Modelled interface edits in an antibody Fv against a sigma-70 region 4 domain

The target is an RNA polymerase sigma-70 region 4 domain-containing protein from an Oscillospiraceae bacterium.

Target sequence: MDKQEQKKQYLSAYLLQEAKIERLKRMIDKNPANEKLYKEYIEKSQKIRTEIEEKISAVDDELLSELLFQKYVFGHTLEQVGYIINYSKRQTERLHRKALEKLIL

Starting Fv, numbered sequentially along each chain: VH: QVQLQQSGPELVKPGASVKMSCKASGYTFTDYDIGWVKQRTGQGLEWIGEILTFDGVAYYNEKFKDKATLTADKSSNTAYMQLSSLTSEDSAVYFCARSLSITLDYLAYWGQGTTVTVSS VL: DIELTQSPASLSASVGETVTITCRASGNVNGFLAWYQQKQGKSPQLLVYKASNLADGVPSRFSGSGSGTQYSLKINSLQPEDFGSYYCQHNYDSDNNTFGGGTKLEIK

Computed backbone of the complex, before any changes:
């Protein structure tokens, strides 16, 4: 697997953890007896999100870091990211490749 | 100093291919894009394409996507352009240029140009 | 595809005059527009990027302006070294970067 794809997979875990946290919260409501266990899983998922945010923040270019937040933390498509950062879709695709290169896992 | 040294003039026959080089120095080659520009004698500038030197992904003007092939060699800090199926309309000066910054692909630093002459 | 139309195609002016060159885009380029200078027999040089930012080393007598589809390069108090050809370029899309047709600025 190439390095760009590995980095995309890493970053994509952010929204998966958000979905997992929401599921676990509903599971607490359905089965309060397991609340302690489900809260431990929620805490682990929150740590994963925080680690991902820290990696994105460490990218040494403000525009490239913001692109990664918009794409992977806020769940925007690259087209939507382009609208937000004021770049065309094609330029945003180019910048996305550069952002992944600068990301250090 | 940022410097782009292009290969020497080429005299080639119609139907042939030519590969020219653009050797970079004075900066980290993989941090910046290399763009390519055509200029026929007495004519304006035409953008051919650009290459991301860190991974070799290239973007082309549609007019040139079947004519030009852009590559980069990180070990020699050299970008290349190959032109195929040459005709007299390919006779021109070809410039390489480095992007302004890591993110901004405006053409800030230019090579001296490579003259290609296609003669029958 | 977005096309750039420069005007005028040629221009004669005297040292000390102020000139304006225009670049019209056939579609919105959202400020992704640059200006280049090319002196006879030389490589182009970047003057302006992102419509209004001067490249390093470019004299302050040069200025770029515009938005959307309409852009201008203004040269105040022309100097002998300012004569040559000027090109606008948009890089709004990475596969549709084009130059304008150029403006030749000659000494009167």

All structures and effects on binding described here are computed predictions, not measurements.

1. The first mutant combines heavy-chain F54W and T103E. In the parent, F54 rests against target R97, K98 and E101, while T103 contacts target L63, L64 and L95 and hydrogen-bonds to R94 through its backbone. Predicted binding is greatly diminished, and no reliable pose emerges. A carboxylate would be poorly accommodated among leucines, and tryptophan may be too bulky for the phenylalanine's site, but neither cost is isolated.

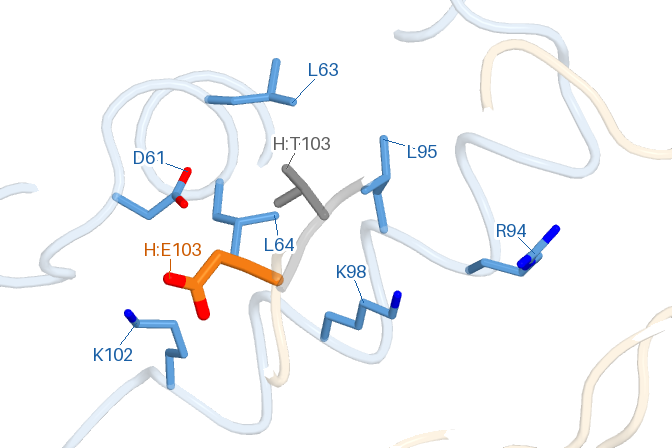
Heavy-chain T103E near target L63, L64, R94 and L95, with the old side chain gray, the new one orange and target residues blue. Dashes in these pictures mark polar contacts in a single prediction; the text goes by what most predictions agree on, which may be fewer bonds.

2. Heavy-chain L52N and Y59F accompany light-chain D95Y. Heavy-chain L52 lies against target R94 and R97, heavy-chain Y59 against R90 and R94, and light-chain D95 forms a salt bridge with R90. If these edits were made, binding would probably be compromised. Heavy-chain N52 hydrogen-bonds to target E101, heavy-chain F59 shifts to R97, and light-chain Y95 touches R90 without pairing its charge. Heavy-chain F54 loses target R97 and K98, heavy-chain I102 loses its backbone bond to K98, and heavy-chain D55 approaches the like-charged E101. The new hydrogen bond apparently cannot repay this disturbance around CDR-H2.

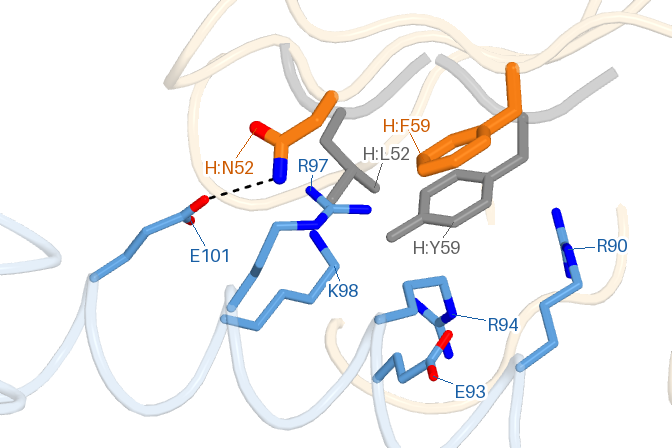
Heavy-chain Y59F and L52N with target R90, R94, R97 and E101.

3. Heavy-chain D55Y is paired with light-chain F32G. The parent's aspartate forms a salt bridge with target R97, and its phenylalanine sits against target N86 and Y87. The variant's predicted grip is far looser than before, and its placement is uncertain. Removing a charge pair from the target's helix and an aromatic ring from its adjoining loop may undermine both ends of the interface at once.

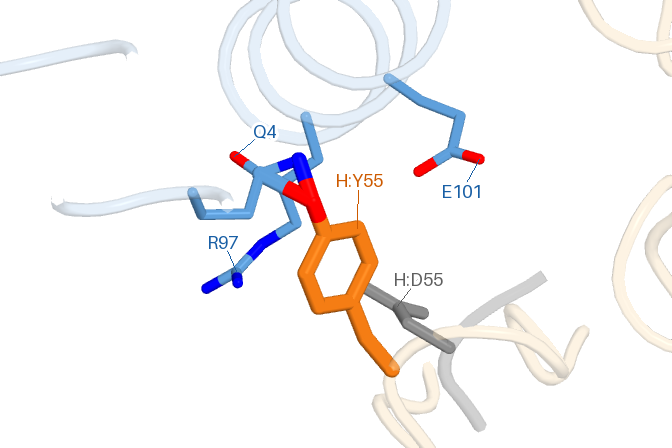
Heavy-chain D55Y near target Q4, R97 and E101.

4. This mutant carries heavy-chain L52I with light-chain D95Y and N97P. The leucine contacts target R94 and R97, the aspartate pairs with target R90, and the asparagine has no consistent partner. The binding outlook is likely to be strongly negative. With no dependable pose, the cause remains open: isoleucine branches closer to the backbone than leucine, tyrosine gives up a charge, and proline could distort CDR-L3.

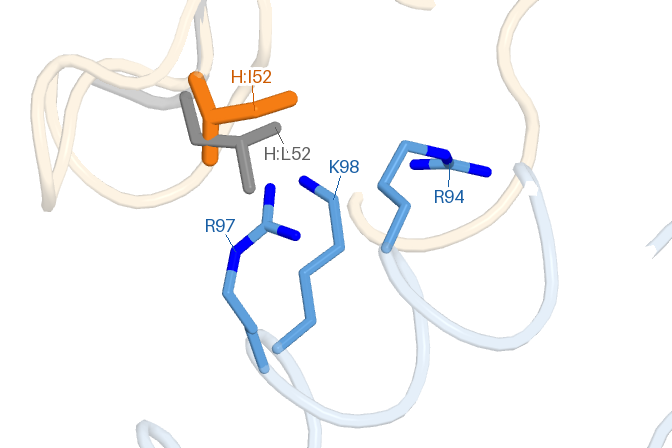
Heavy-chain L52I beside target R94, R97 and K98.

5. Heavy-chain V57T and I102Y are introduced together. V57 touches target R97, while I102 lies against target K102 and bonds to K98 through its backbone. Predicted binding is enhanced, and this mutant becomes the parent. Threonine, similar in shape to valine, keeps the contact with target R97 and adds a hydrogen bond to it. Tyrosine retains the isoleucine's interactions, extends across target L64 and K98, and hydrogen-bonds to the K98 backbone. Its ring probably suits the surface formed by leucine and the aliphatic stems of the lysines, although either edit could account for the gain.

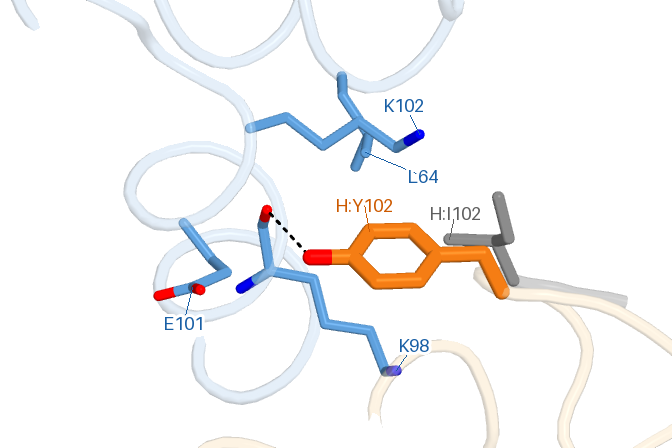
Heavy-chain I102Y with target L64, K98, E101 and K102.

6. Heavy-chain D31E is combined with light-chain Y92N and N96S. In the current parent, neither heavy-chain D31 nor light-chain N96 contacts the target consistently; light-chain Y92 touches target S88 and bonds to it through its own backbone. With these edits, binding would probably be improved, so all are carried forward. Heavy-chain E31, longer by a methylene, forms a salt bridge with target K102. Light-chain N92 fits against target Y87 and S88, hydrogen-bonding to both the side chain and backbone of S88, while light-chain S96 only grazes R90. Light-chain D93 also gains backbone bonds to target S88 and R90, and light-chain N30 settles against N86. Longer reach at one edge and a closer polar fit at the other may both contribute.

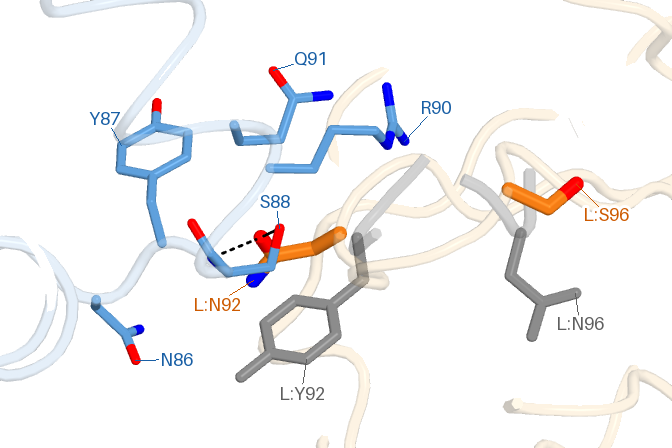
Light-chain Y92N and N96S near target Y87, S88 and R90.

7. Heavy-chain F54S and D105F are joined by light-chain F32Y. Heavy-chain F54 covers target R97, K98 and E101, heavy-chain D105 hydrogen-bonds to Q91 and touches R94, and light-chain F32 contacts Y87. The modelled grip is much looser than the parent's. Heavy-chain S54 offers only a hydrogen bond to target E101, and heavy-chain F105 keeps R94 but loses Q91. Light-chain Y32 gains a bond to the backbone of target N86, yet light-chain N92 loses Y87 and the bridge from heavy-chain E31 to K102 disappears. The lost ring and carboxylate plausibly outweigh the new hydrogen bonds.

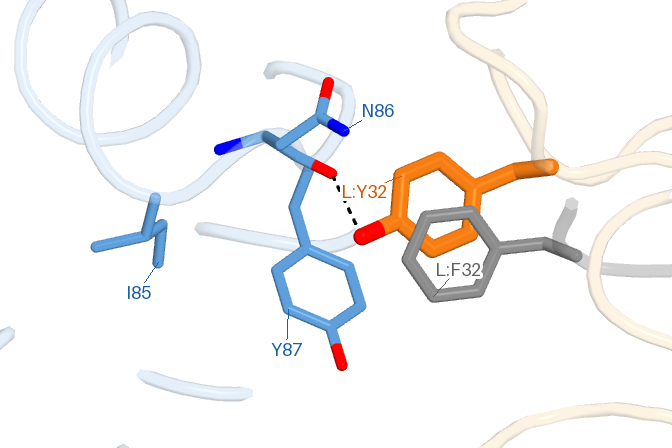
Light-chain F32Y beside target I85, N86 and Y87.

8. Heavy-chain F54V, D55Y and Y59W all lie in CDR-H2. In the parent, F54 contacts target R97, K98 and E101, D55 pairs with R97, and Y59 lies along R90 and R94. The predicted outlook for binding is sharply negative. The tryptophan spreads over target R90, E93, R94 and R97, and the new tyrosine touches Q4 and hydrogen-bonds to E101. However, the valine makes no lasting contact, the bridge to R97 is gone, and heavy-chain E50 loses its salt bridge with target R94. Broader aromatic contact elsewhere seems a poor substitute for the phenylalanine and these charge pairs.

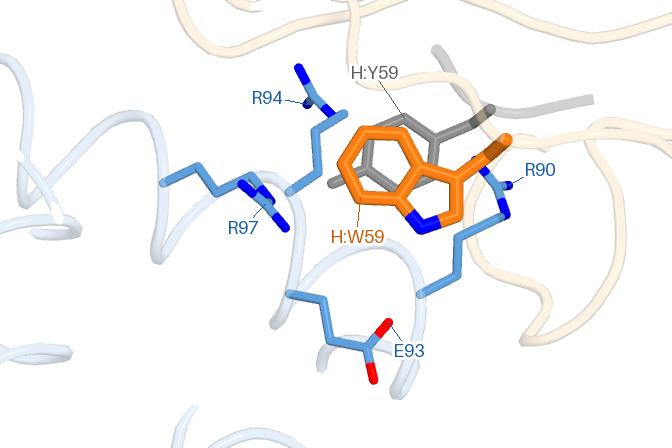
Heavy-chain Y59W with target R90, E93, R94 and R97.

9. Heavy-chain F54N and Y102E replace aromatic residues on either side of target K98, the first also touching R97 and E101, the second L64 and K102. Computed binding is greatly diminished. The asparagine scarcely reaches target E101. The glutamate keeps the backbone bond to target K98 and forms a salt bridge with K102, but no longer covers L64 or K98. Heavy-chain E31 loses its own bridge to that lysine, and light-chain N30 leaves target N86. The new acid thus appears merely to take over an existing charge pair, while nonpolar contact is lost.

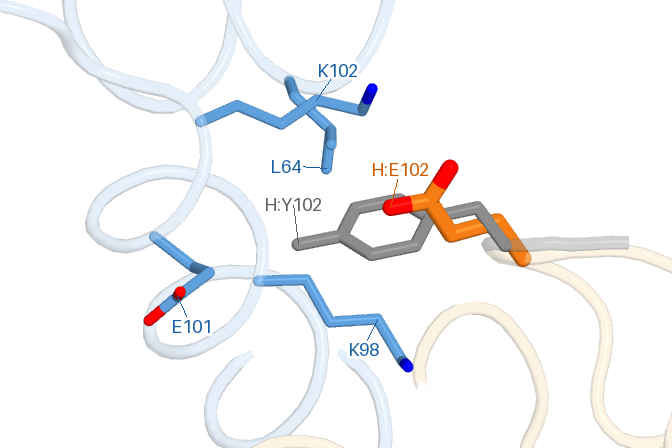
Heavy-chain Y102E near target L64, K98 and K102.

10. Heavy-chain T57E is combined with the reversions heavy-chain Y102I and light-chain N92Y. The threonine hydrogen-bonds to target R97, the tyrosine spans L64, K98 and K102, and the asparagine engages Y87 and S88. Were these edits made, binding would probably be severely compromised. Heavy-chain E57 touches target R97 without a hydrogen bond or salt bridge, heavy-chain I102 no longer reaches L64, and light-chain Y92 loses Y87 and the side-chain bonds to S88. Salt bridges from heavy-chain E31, D33 and E50 to target K102, R94 and R90, respectively, also vanish, suggesting that the disturbance spreads beyond the edited sites.

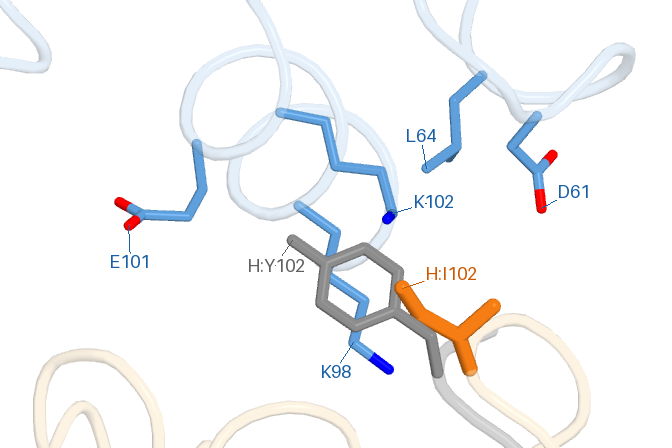
Heavy-chain Y102I with target L64, K98 and K102.

11. Heavy-chain D55E and T57Q lengthen side chains that meet target R97, the aspartate through a salt bridge and the threonine through a hydrogen bond. This variant is predicted to grip far more loosely than before. Both new residues touch the arginine and the salt bridge survives, but the hydrogen bond does not. Short, less flexible side chains may hold R97 better, though the contacts alone hardly explain so large a decline.

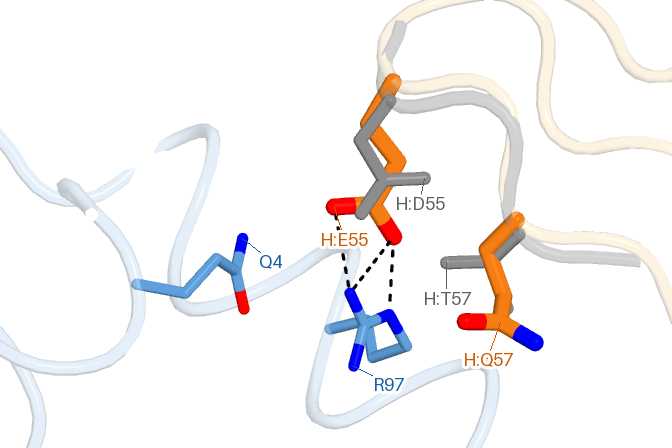
Heavy-chain D55E and T57Q near target Q4 and R97.

12. Heavy-chain E31Y and L52Q alter a salt-bridge partner of target K102 and a nonpolar neighbour of target R94 and R97. The binding outlook is likely negative. The tyrosine only brushes target K98, leaving the bridge unreplaced. The glutamine hydrogen-bonds to the backbone of target R94 and touches K98, but gives up the leucine's packing. As with asparagine in mutant 2, a polar bond may be worth less here than a close fit against the arginine stems.

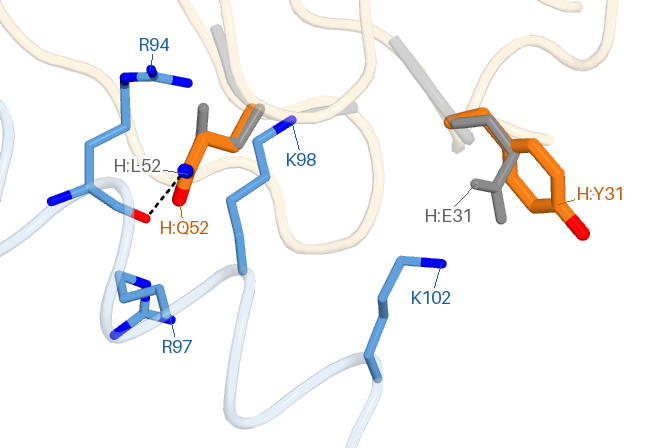
Heavy-chain L52Q and E31Y with target R94, R97, K98 and K102.

13. Heavy-chain Y102E and T103N accompany light-chain S94T. The tyrosine covers target L64, K98 and K102, the threonine contacts L64 and L95, and the serine skims S88, K89 and R90. Binding is predicted to be much diminished. Heavy-chain E102 again pairs with target K102 as heavy-chain E31 loses it. Heavy-chain N103 retains target L95 and the backbone bond to R94, but neither edited heavy-chain residue touches L64. Light-chain T94 remains marginal, and light-chain D93 loses its backbone bond to target R90. A new bridge from heavy-chain D105 to R90 apparently cannot offset these losses, among which the uncovered leucine may matter most.

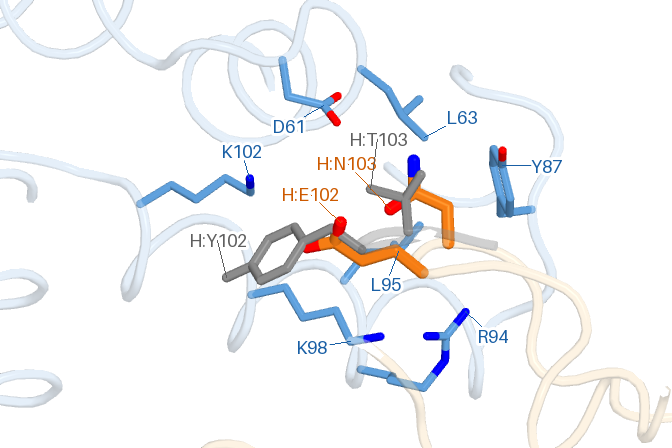
Heavy-chain T103N and Y102E near target L63, R94, L95 and K102.

14. Heavy-chain E31D and Y102I, with light-chain N92Y, restore starting residues. In the parent these positions respectively pair with target K102, cover L64, K98 and K102, and engage Y87 and S88. If they were reverted, binding would probably be seriously compromised. Heavy-chain D31 sits near the like-charged target E101, and heavy-chain I102 keeps only its backbone bond to K98. Light-chain Y92 still touches target Y87 and S88, but without side-chain hydrogen bonds. Light-chain D93 loses its bonds to target S88 and R90, as does light-chain N97 to R90. This supports the joint value of the parent's residues without ranking them.

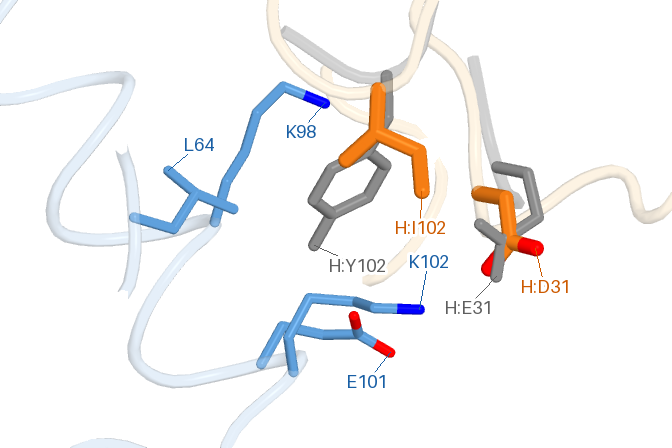
Heavy-chain Y102I and E31D with target L64, K98, E101 and K102.

15. Heavy-chain L52E, Y102D and D105T are made together. The leucine lies against target R94 and R97, the tyrosine against L64, K98 and K102, and the aspartate bonds to Q91 beside R94. The expected grip is far looser than before, and no convincing pose is found. Although this target face is basic, acids probably cannot replace side chains that fit its nonpolar surfaces; losing the aspartate may add to the cost.

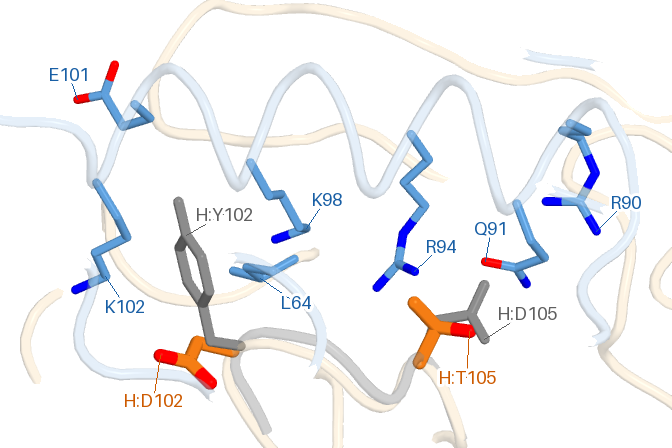
Heavy-chain Y102D and D105T, laid onto the parent's pose, near target L64, Q91, R94 and K102.

The best design is mutant 6, carrying heavy-chain D31E, V57T and I102Y and light-chain Y92N and N96S. It is predicted to bind far better than the starting Fv, with moderate confidence in the modelled interface.

Final sequence: VH: QVQLQQSGPELVKPGASVKMSCKASGYTFTEYDIGWVKQRTGQGLEWIGEILTFDGTAYYNEKFKDKATLTADKSSNTAYMQLSSLTSEDSAVYFCARSLSYTLDYLAYWGQGTTVTVSS VL: DIELTQSPASLSASVGETVTITCRASGNVNGFLAWYQQKQGKSPQLLVYKASNLADGVPSRFSGSGSGTQYSLKINSLQPEDFGSYYCQHNNDSDSNTFGGGTKLEIK

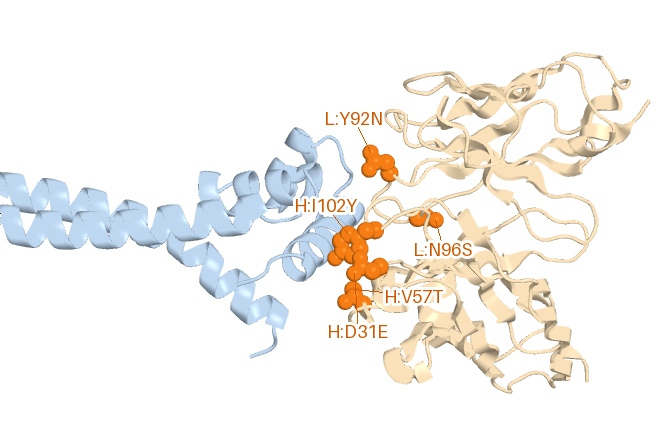
The final complex, with the target pale blue, the binder pale orange and side chains that differ from the start as orange spheres.

Because every mutant combines edits, the preferences of individual positions remain inferences. The predictions favor a binder that meets both the charged tips and the nonpolar stems of the target's helical arginines and lysines. The heavy chain supplies the acids: E31 for target K102, D33 for R94 and K98, E50 for R90 and R94, and D55 for R97. Among these, leucine at heavy-chain 52 and aromatic rings at 54, 59 and 102 provide packing, with Y102 and the compact T103 covering target L64 and T103 also reaching L95. Short polar side chains suit heavy-chain 57 and 105, which hydrogen-bond to target R97 and Q91. At the target's N86–S88 loop, the predictions favor light-chain F32 for aromatic contact and asparagines at light-chain 30 and 92 for hydrogen bonding. They disfavor trading heavy-chain L52, F54 or Y102 for polar or acidic residues, placing charge against the target's leucines, lengthening the polar side chains around target R97, and bringing acids close to target E101.